Nanobody substitutions against a clostridial DUF2262 domain protein

The target was a DUF2262 domain-containing protein from Clostridia, and the binder was a nanobody.

Target sequence: MANIIHHAKLGDLCHMKSPQSIHCWHGTITGCEQGFDIILASSNLDVADVDFIADIIQNWKYHEEKALEHIRVKLATQPELFNLSKETGKNASKLKDVPFDCPQFVFYEKQEWAIVFLENGLGVGEPFGVSVNFNGKALTGIYDLSDAEEIEDE

Starting nanobody, the first baseline: QVQLQESGGGLVQAGGSLRLSCAASGTDLILDNMGWYRQAPGKQREWVAGINFFGKKKYADFVKGRFTISRDNAKNTVFLQMNSLKPEDTAVYYCNRRDLFSPGGDKPWGKGTQVTVSS

The predicted pose of the binder on its target:
Amino acid sequence: MANIIHHAKLGDLCHMKSPQSIHCWHGTITGCEQGFDIILASSNLDVADVDFIADIIQNWKYHEEKALEHIRVKLATQPELFNLSKETGKNASKLKDVPFDCPQFVFYEKQEWAIVFLENGLGVGEPFGVSVNFNGKALTGIYDLSDAEEIEDE
Amino acid sequence: QVQLQESGGGLVQAGGSLRLSCAASGTDLILDNMGWYRQAPGKQREWVAGINFFGKKKYADFVKGRFTISRDNAKNTVFLQMNSLKPEDTAVYYCNRRDLFSPGGDKPWGKGTQVTVSS
């Protein structure tokens, strides 16, 4: 399984290749239990922006806080996207701490990336969690990673 | 396009076991989140178990302890081992995949595999 690669900027990386030729490099972030992953359809790590990745993981708490605030806004304005009532979303948006946790940082090519919150106090996104997706510093979406389209039979 | 094929269902007596399989075909990407869901007649579909691409497993409260999800990356296949089956487990079981490269996309559901547990 593991090829350990020492990267000057990213630290030690555990490299895995899937049978479908997807490559994953897993690294650690001090203070962030889930760490980070770089996932590419290429064996060439240089298709990712490694300097950008290093900057994000070094400042991971700041980026987690920004992602949580994006979730707060969505809870207040569009709670139905989480299958929550308007009242539940509004109440959750007013909590001191937005109740999403266990952040996992995921990076793709260039500056595409996401923070996946694997746990939350609202029961949304089971079993896979909620992702906040970015390109560079721009939000591109918030997704319930487990939302399966229902069969339309009324 | 990624195609998922469920198999392994059947008729079994209460207390019995079944092993469901979900095979991905072609040059598919199986590195994403994989889940098992079920739908009984007249009920909404519910998640049963999930395994994320790191291997973290989660189970719905009603099946925890009886079912085990696993993945064989060499075979591009996800399994659901179902033990101590009860009549209330009777349903069509579906697997589903969420692609981390396209997390906002929807995936069509396949035909599923019927599990029937007699008392």

Every structure and every binding outcome described here was computed by a model; none was measured. Residues are numbered sequentially along each chain as shown, not by an antibody scheme.

The first step combined two substitutions, Ile30Phe/Phe53Tyr, in CDR1 and CDR2 of the nanobody. The modelled interface improved, and the pair was carried into the baseline. Ile30 had made no lasting contact with the target, whereas Phe30 packed against target Met16 and Ser18. Phe53 had rested on target Cys24 and Ile39; Tyr53 kept Ile39, packed on Asp37 and hydrogen-bonded to Asp37 and Gln104. The larger aromatic ring at 30 and the added hydroxyl at 53 probably both suited their surroundings, but the two changes were not separated.

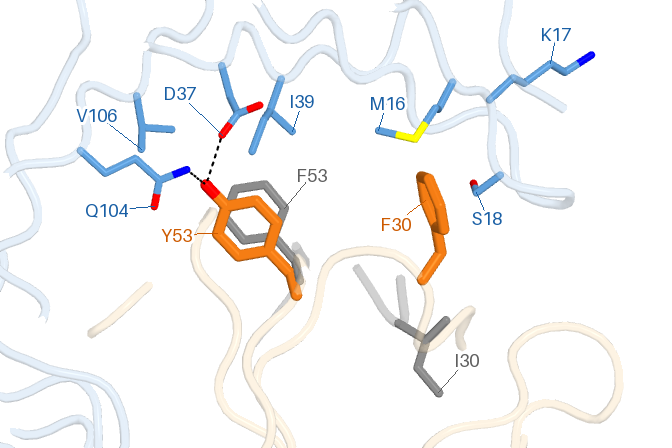
Close-up of Ile30Phe/Phe53Tyr, with the old side chains gray, the new ones orange and target residues including Met16, Ser18, Asp37, Ile39 and Gln104 blue. Throughout, dashed lines are the polar contacts of just the one model drawn; the description keeps to bonds found in a majority of the models.

The second step made one substitution, Gly35Lys, at the end of CDR1. Computed binding went down sharply, and the baseline stayed as it was. Gly35 had only grazed target Phe128. The model could not place the lysine with any confidence, so there were no new contacts to read. A likely reason is size: glycine has no side chain, and a long, charged one had to fit where there had been none.

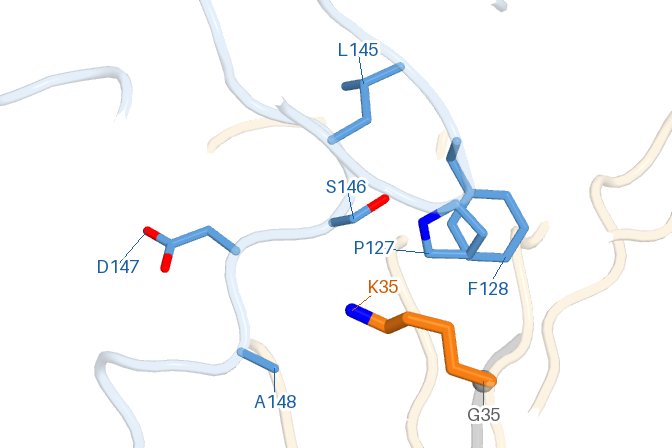
Close-up of Gly35Lys, with target residues including Pro127, Phe128 and Leu145.

The third step paired Gly50Lys/Leu100Glu, one substitution in CDR2 and one in CDR3. By the model, this version was far less likely to bind, and it was set aside. Gly50 had lightly touched target Pro127 and Phe128, while Leu100 had formed a hydrogen bond from its own backbone to target Tyr108. Neither new side chain was placed reliably. Lysine brought bulk to position 50, and glutamate put a negative charge near target Asp37, which may have been unfavourable. The step cannot say which change did more harm.

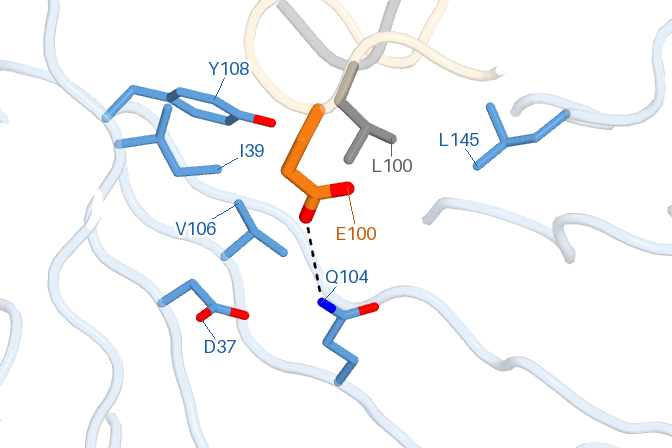
Close-up of Leu100Glu, with target residues including Ile39, Val106, Tyr108 and Leu145.

The fourth step joined Lys56Tyr in CDR2 with Ser102Phe in CDR3. The modelled interface improved by a large margin, and both substitutions entered the baseline. Lys56 had held a salt bridge to target Glu119. Tyr56 gave that up, but it packed on target Gln34, Leu118 and Glu119 and hydrogen-bonded to Glu119. The nanobody's Lys58 also came to pack on Glu119. Position 102 had no lasting target contact before or after. The visible gain therefore lay around Tyr56, where a broad aromatic ring with a polar end could plausibly serve both Leu118 and Glu119. Still, Ser102Phe was never tested alone, and its share is unknown.

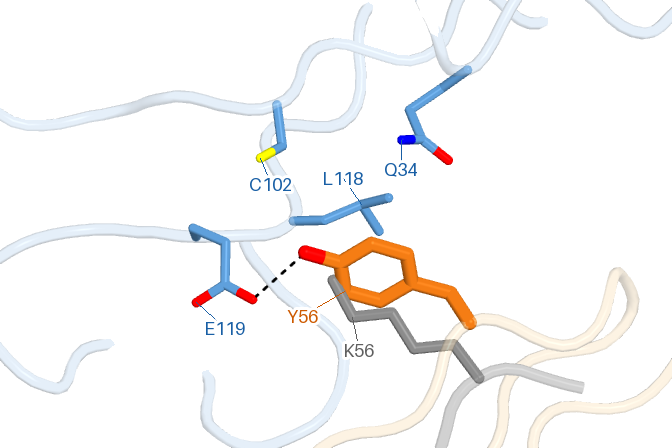
Close-up of Lys56Tyr, with target residues Gln34, Cys102, Leu118 and Glu119.

In the fifth step the substitutions were Asn33Glu/Phe101His, in CDR1 and CDR3. The pair was expected to hurt binding, and the baseline did not change. Residue 33 packed on target Phe128 both as asparagine and as glutamate. The clearer shift was at 101: phenylalanine had packed on target Ile39 and Tyr108, while histidine lost both and sat against Ile22 instead. Histidine is smaller and more polar than phenylalanine, which may have made it a weaker partner for that greasy patch, although the added charge at 33 could also have contributed.

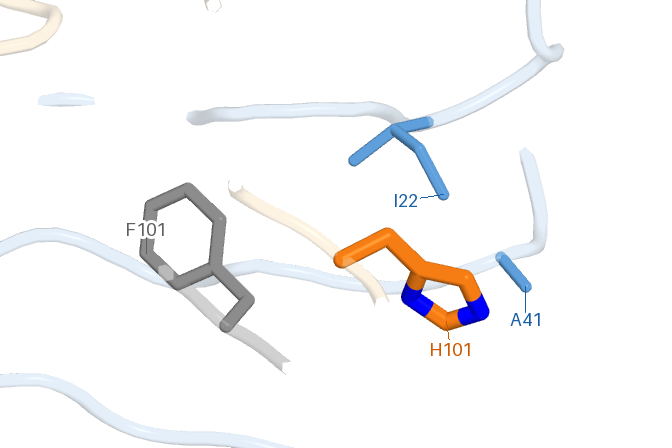
Close-up of Phe101His, the old binder laid onto the new pose, with target residues Ile22 and Ala41.

The sixth step carried Asp28Trp/Gly50Pro, in CDR1 and CDR2. Computed binding dropped a long way, and neither substitution was kept. Asp28 had packed on target Pro19, and Gly50 had grazed Pro127 and Phe128. In the new model neither tryptophan nor proline had a dependable position. Tryptophan is far larger than aspartate and carries no charge, while proline is bulkier and stiffer than glycine; either could have upset the fit, and the step does not separate them.

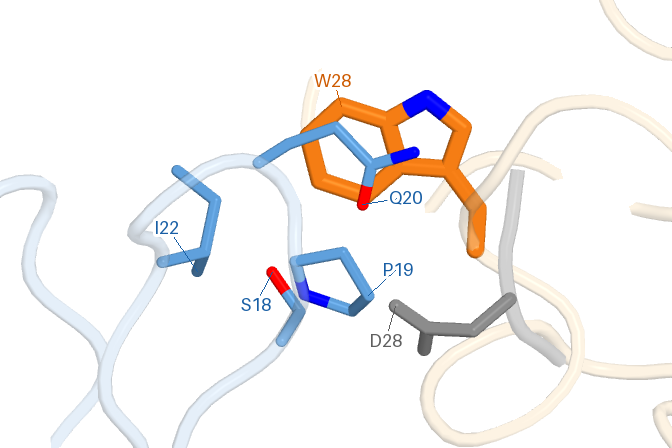
Close-up of Asp28Trp, the variant laid onto the earlier design's pose, with target residues Ser18, Pro19, Gln20 and Ile22.

The seventh step returned to CDR3 with a single substitution, Phe101Arg. By the model, the design became more likely to bind, and arginine joined the baseline. Phe101 had packed on target Ile39 and Tyr108. Arg101 let go of Ile39, kept its packing on Tyr108 and formed salt bridges with target Glu109 and Glu112. The nanobody's Pro103 also gained packing on Leu145. Because nothing else was changed, the predicted gain belongs to this substitution. Opposite charge is the likely reason: a positive side chain now faced two acidic ones.

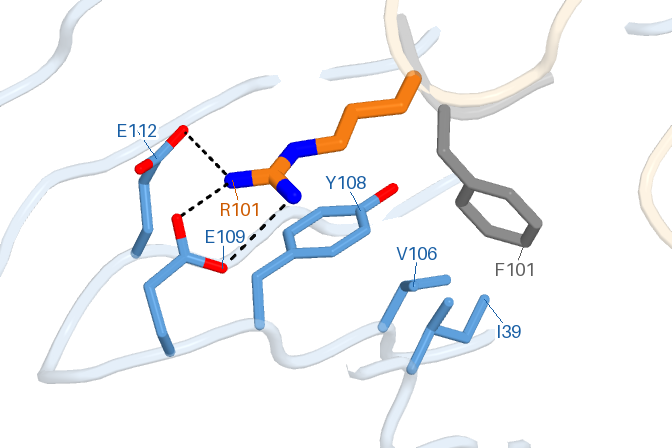
Close-up of Phe101Arg, with target residues including Tyr108, Glu109 and Glu112.

The eighth step combined Asp28Ile/Leu100Ile, in CDR1 and CDR3. The modelled interface deteriorated badly, so the baseline held. Ile28 still packed on target Pro19 but lost Gln20. Leu100 had lightly touched Ile39, Val106, Tyr108 and Leu145; Ile100 packed on Ile39 alone. Elsewhere, Phe30 lost its packing on Lys17 and Cys24, and Leu31 its packing on Ile39. Isoleucine differs from leucine mainly in shape, and from aspartate in lacking a charge, but this pair alone could not show which difference mattered.

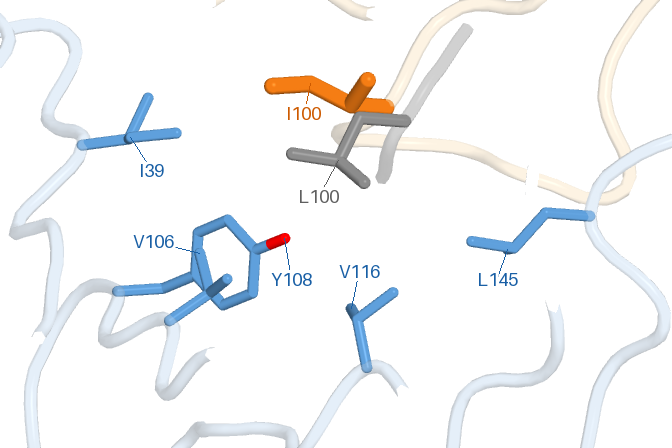
Close-up of Leu100Ile, with target residues including Ile39, Val106, Tyr108 and Leu145.

The ninth step brought together Ile51Leu in CDR2 and Arg101Gly in CDR3. Computed binding fell steeply, and the baseline was retained. Residue 51 only brushed target Phe128 in either form. At 101, the packing on Tyr108 and the salt bridges to Glu109 and Glu112 disappeared. Gly101 made hydrogen bonds from its backbone to Tyr108 and Asn133 instead. Glycine has no side chain with which to answer the two glutamates, which probably accounts for much of the predicted loss, though Ile51Leu was changed at the same time.

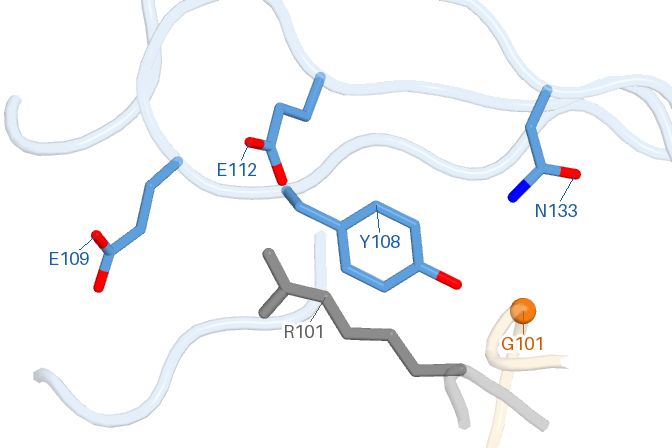
Close-up of Arg101Gly, with target residues Tyr108, Glu109, Glu112 and Asn133.

The tenth step consisted of Tyr56His/Leu100Met, in CDR2 and CDR3. This version was expected to bind far less well, and the baseline was unchanged. His56 kept packing on target Leu118 but lost Gln34 and both its packing on and hydrogen bond to Glu119. Met100 packed on Val106. The salt bridges from Arg101 to Glu109 and Glu112 were also gone. Histidine's smaller ring may simply have covered less of the target than tyrosine's, but the losses at Arg101 and the change at 100 leave the cause shared.

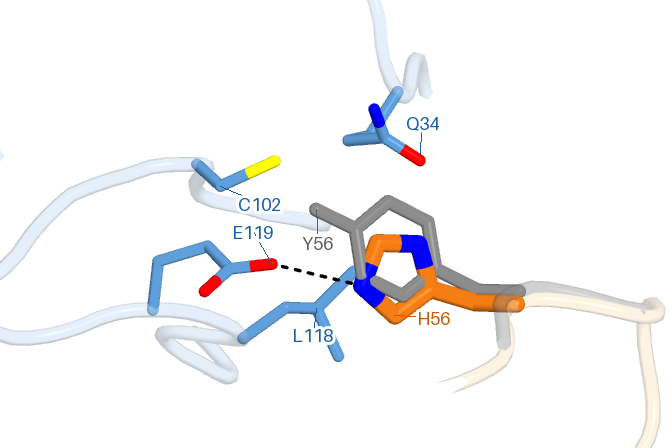
Close-up of Tyr56His, with target residues Gln34, Cys102, Leu118 and Glu119.

The eleventh step tested Asp28Ile in CDR1 by itself. Its modelled interface was much worse than the baseline's, and aspartate stayed. Asp28 had packed on target Pro19 and Gln20; Ile28 had no lasting contact. This shows that Asp28Ile alone was enough for a large predicted loss, so the eighth step's result need not be blamed on Leu100Ile. A greasy side chain probably suited the polar surroundings of Gln20 less well. Lys107 also lost its contacts with Asp147 and Ala148, a change the substitution does not obviously explain.

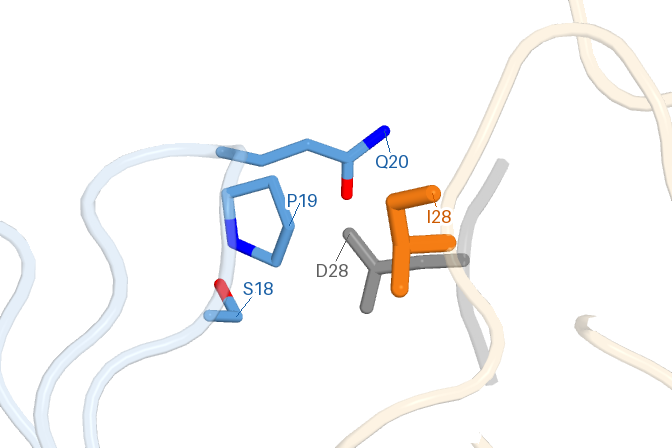
Close-up of Asp28Ile, with target residues Ser18, Pro19 and Gln20.

The twelfth step paired Asn33Gly/Asn52Phe, in CDR1 and CDR2. Computed binding went down, and both asparagines remained. Gly33 barely met target Phe128, where Asn33 had packed, while Phe52 gained packing on Leu118 and Phe128. Other contacts were exchanged too: Lys58 gained a hydrogen bond to the backbone of Pro127, but Tyr53 lost the one to Gln104. The new aromatic contacts did not bring a predicted benefit, and the contact changes do not clearly explain why.

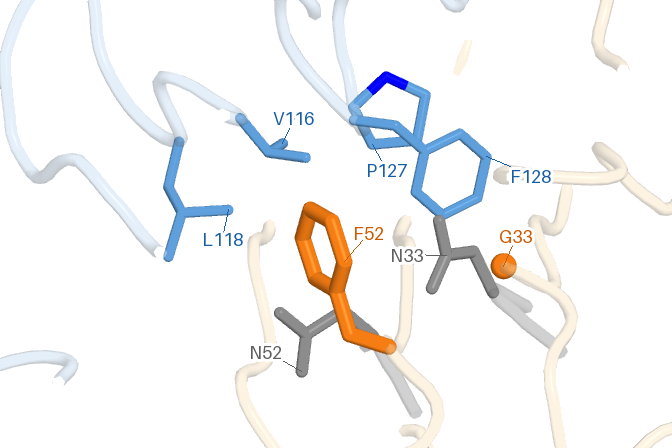
Close-up of Asn33Gly/Asn52Phe, with target residues Val116, Leu118, Pro127 and Phe128.

In the thirteenth step, Phe30Tyr in CDR1 accompanied Arg98His in CDR3. The model rated the result less likely to bind, and the baseline stood. Phe30 had packed on target Met16, Lys17, Ser18 and Cys24; Tyr30 kept only Ser18. His98 still packed on Phe128 and Ser146, added Asp147, and moved its hydrogen bond from the backbone of Ser146 to that of Leu145. The clearer loss was at 30, where tyrosine's extra polar group may have been unwelcome beside Met16. The two effects were not isolated.

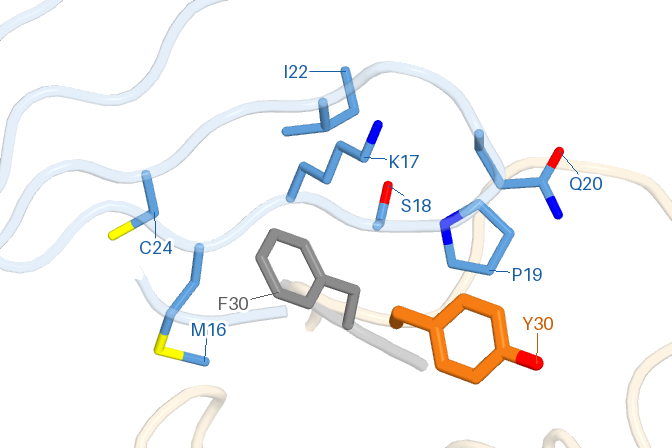
Close-up of Phe30Tyr, with target residues including Met16, Lys17, Ser18 and Cys24.

The fourteenth step placed two substitutions in CDR2, Gly50Leu/Lys58Gln. The predicted interface suffered heavily, and neither was adopted. Leu50 packed more firmly on target Pro127 and Phe128 than glycine had. Gln58, however, kept only a hydrogen bond to Glu119, losing the salt bridges to Glu119 and Glu126 and the hydrogen bond to the backbone of Leu118. The whole binding pose shifted as well. Glutamine has no charge to offer the two glutamates, a likely part of the loss, while the extra bulk at 50 may have helped move the pose.

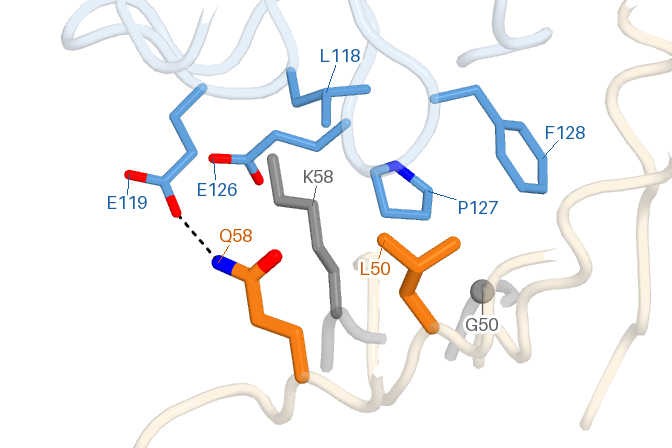
Close-up of Gly50Leu/Lys58Gln, with target residues Leu118, Glu119, Glu126, Pro127 and Phe128.

The fifteenth step installed two arginines in CDR2, Phe54Arg/Tyr56Arg. Computed binding was poorer than the baseline's, and the aromatic pair was kept. Arg54 swapped packing on target Gln104 for a salt bridge with Asp37 and hydrogen bonds to His26 and the backbone of Gln34. Arg56 formed a salt bridge with Glu119 and still packed on Leu118, but lost Gln34. These added polar contacts would not by themselves suggest a loss. One possible reason is that the charged chains did not replace what the aromatic rings had supplied.

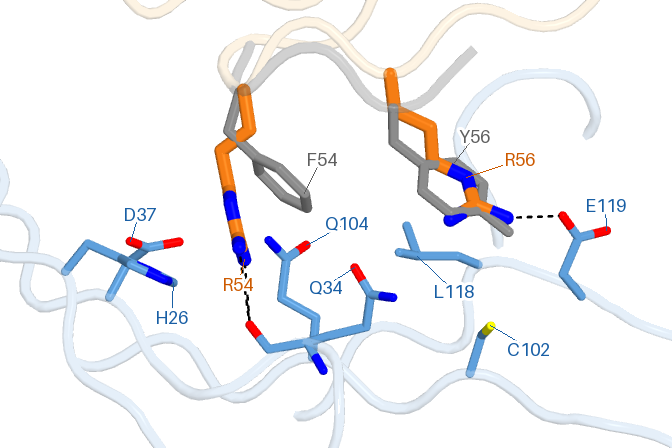
Close-up of Phe54Arg/Tyr56Arg, with target residues including His26, Gln34, Asp37, Leu118 and Glu119.

The sixteenth step combined Asn52Asp in CDR2 with Arg98Gln in CDR3. The change was expected to hurt, and the baseline was left intact. Residue 52 only skimmed target Leu118 in both forms. Gln98 packed on Phe128 and Leu145 but lost the hydrogen bond to the backbone of Ser146, and Arg101 lost its salt bridges to Glu109 and Glu112. Glutamine is shorter than arginine and uncharged, which may have weakened its hold, but the added negative charge at 52 cannot be ruled out.

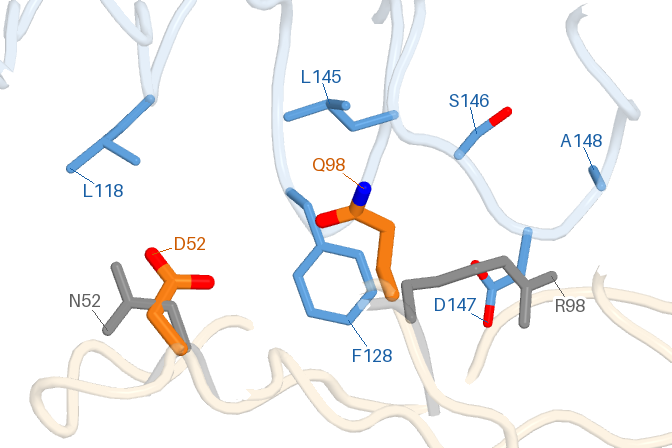
Close-up of Asn52Asp/Arg98Gln, with target residues including Leu118, Phe128, Leu145 and Ser146.

The best design was therefore the baseline set at the seventh step. It carried Ile30Phe, Phe53Tyr, Lys56Tyr, Phe101Arg and Ser102Phe, and its predicted binding was far better than the starting nanobody's.

Final nanobody: QVQLQESGGGLVQAGGSLRLSCAASGTDLFLDNMGWYRQAPGKQREWVAGINYFGYKKYADFVKGRFTISRDNAKNTVFLQMNSLKPEDTAVYYCNRRDLRFPGGDKPWGKGTQVTVSS

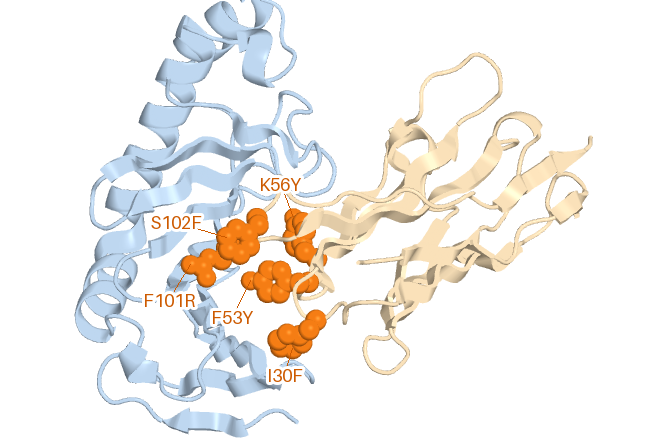
The whole final complex, with the target pale blue, the binder pale orange and the side chains that differ from the start shown as orange spheres.

Taken together, the predictions favor a binder that matches this target's mixture of greasy and acidic surface. Position 101 wants a positive side chain: arginine reached Glu109 and Glu112, and its gain was isolated. Lys58 appears to do similar work at Glu119 and Glu126. Yet acidic neighbours did not always call for a base: at 56, tyrosine fared better than lysine, histidine or arginine, though always with another change present. Phenylalanine at 30 and tyrosine at 53 were favored as a pair, and Tyr30 was part of a poorer one.

Asp28 is best kept, since isoleucine alone was predicted to cost a great deal. Gly35 should stay small, as lysine there failed alone. Gly50 probably should too: lysine, proline and leucine all appeared in much poorer designs, each beside another substitution. Arg98, Leu100 and Asn33 also look worth keeping, but with less certainty, because their replacements were never tested alone. Above all, the predictions advise against bulk at the tight glycines and against giving up the positive charges that face the target's glutamates.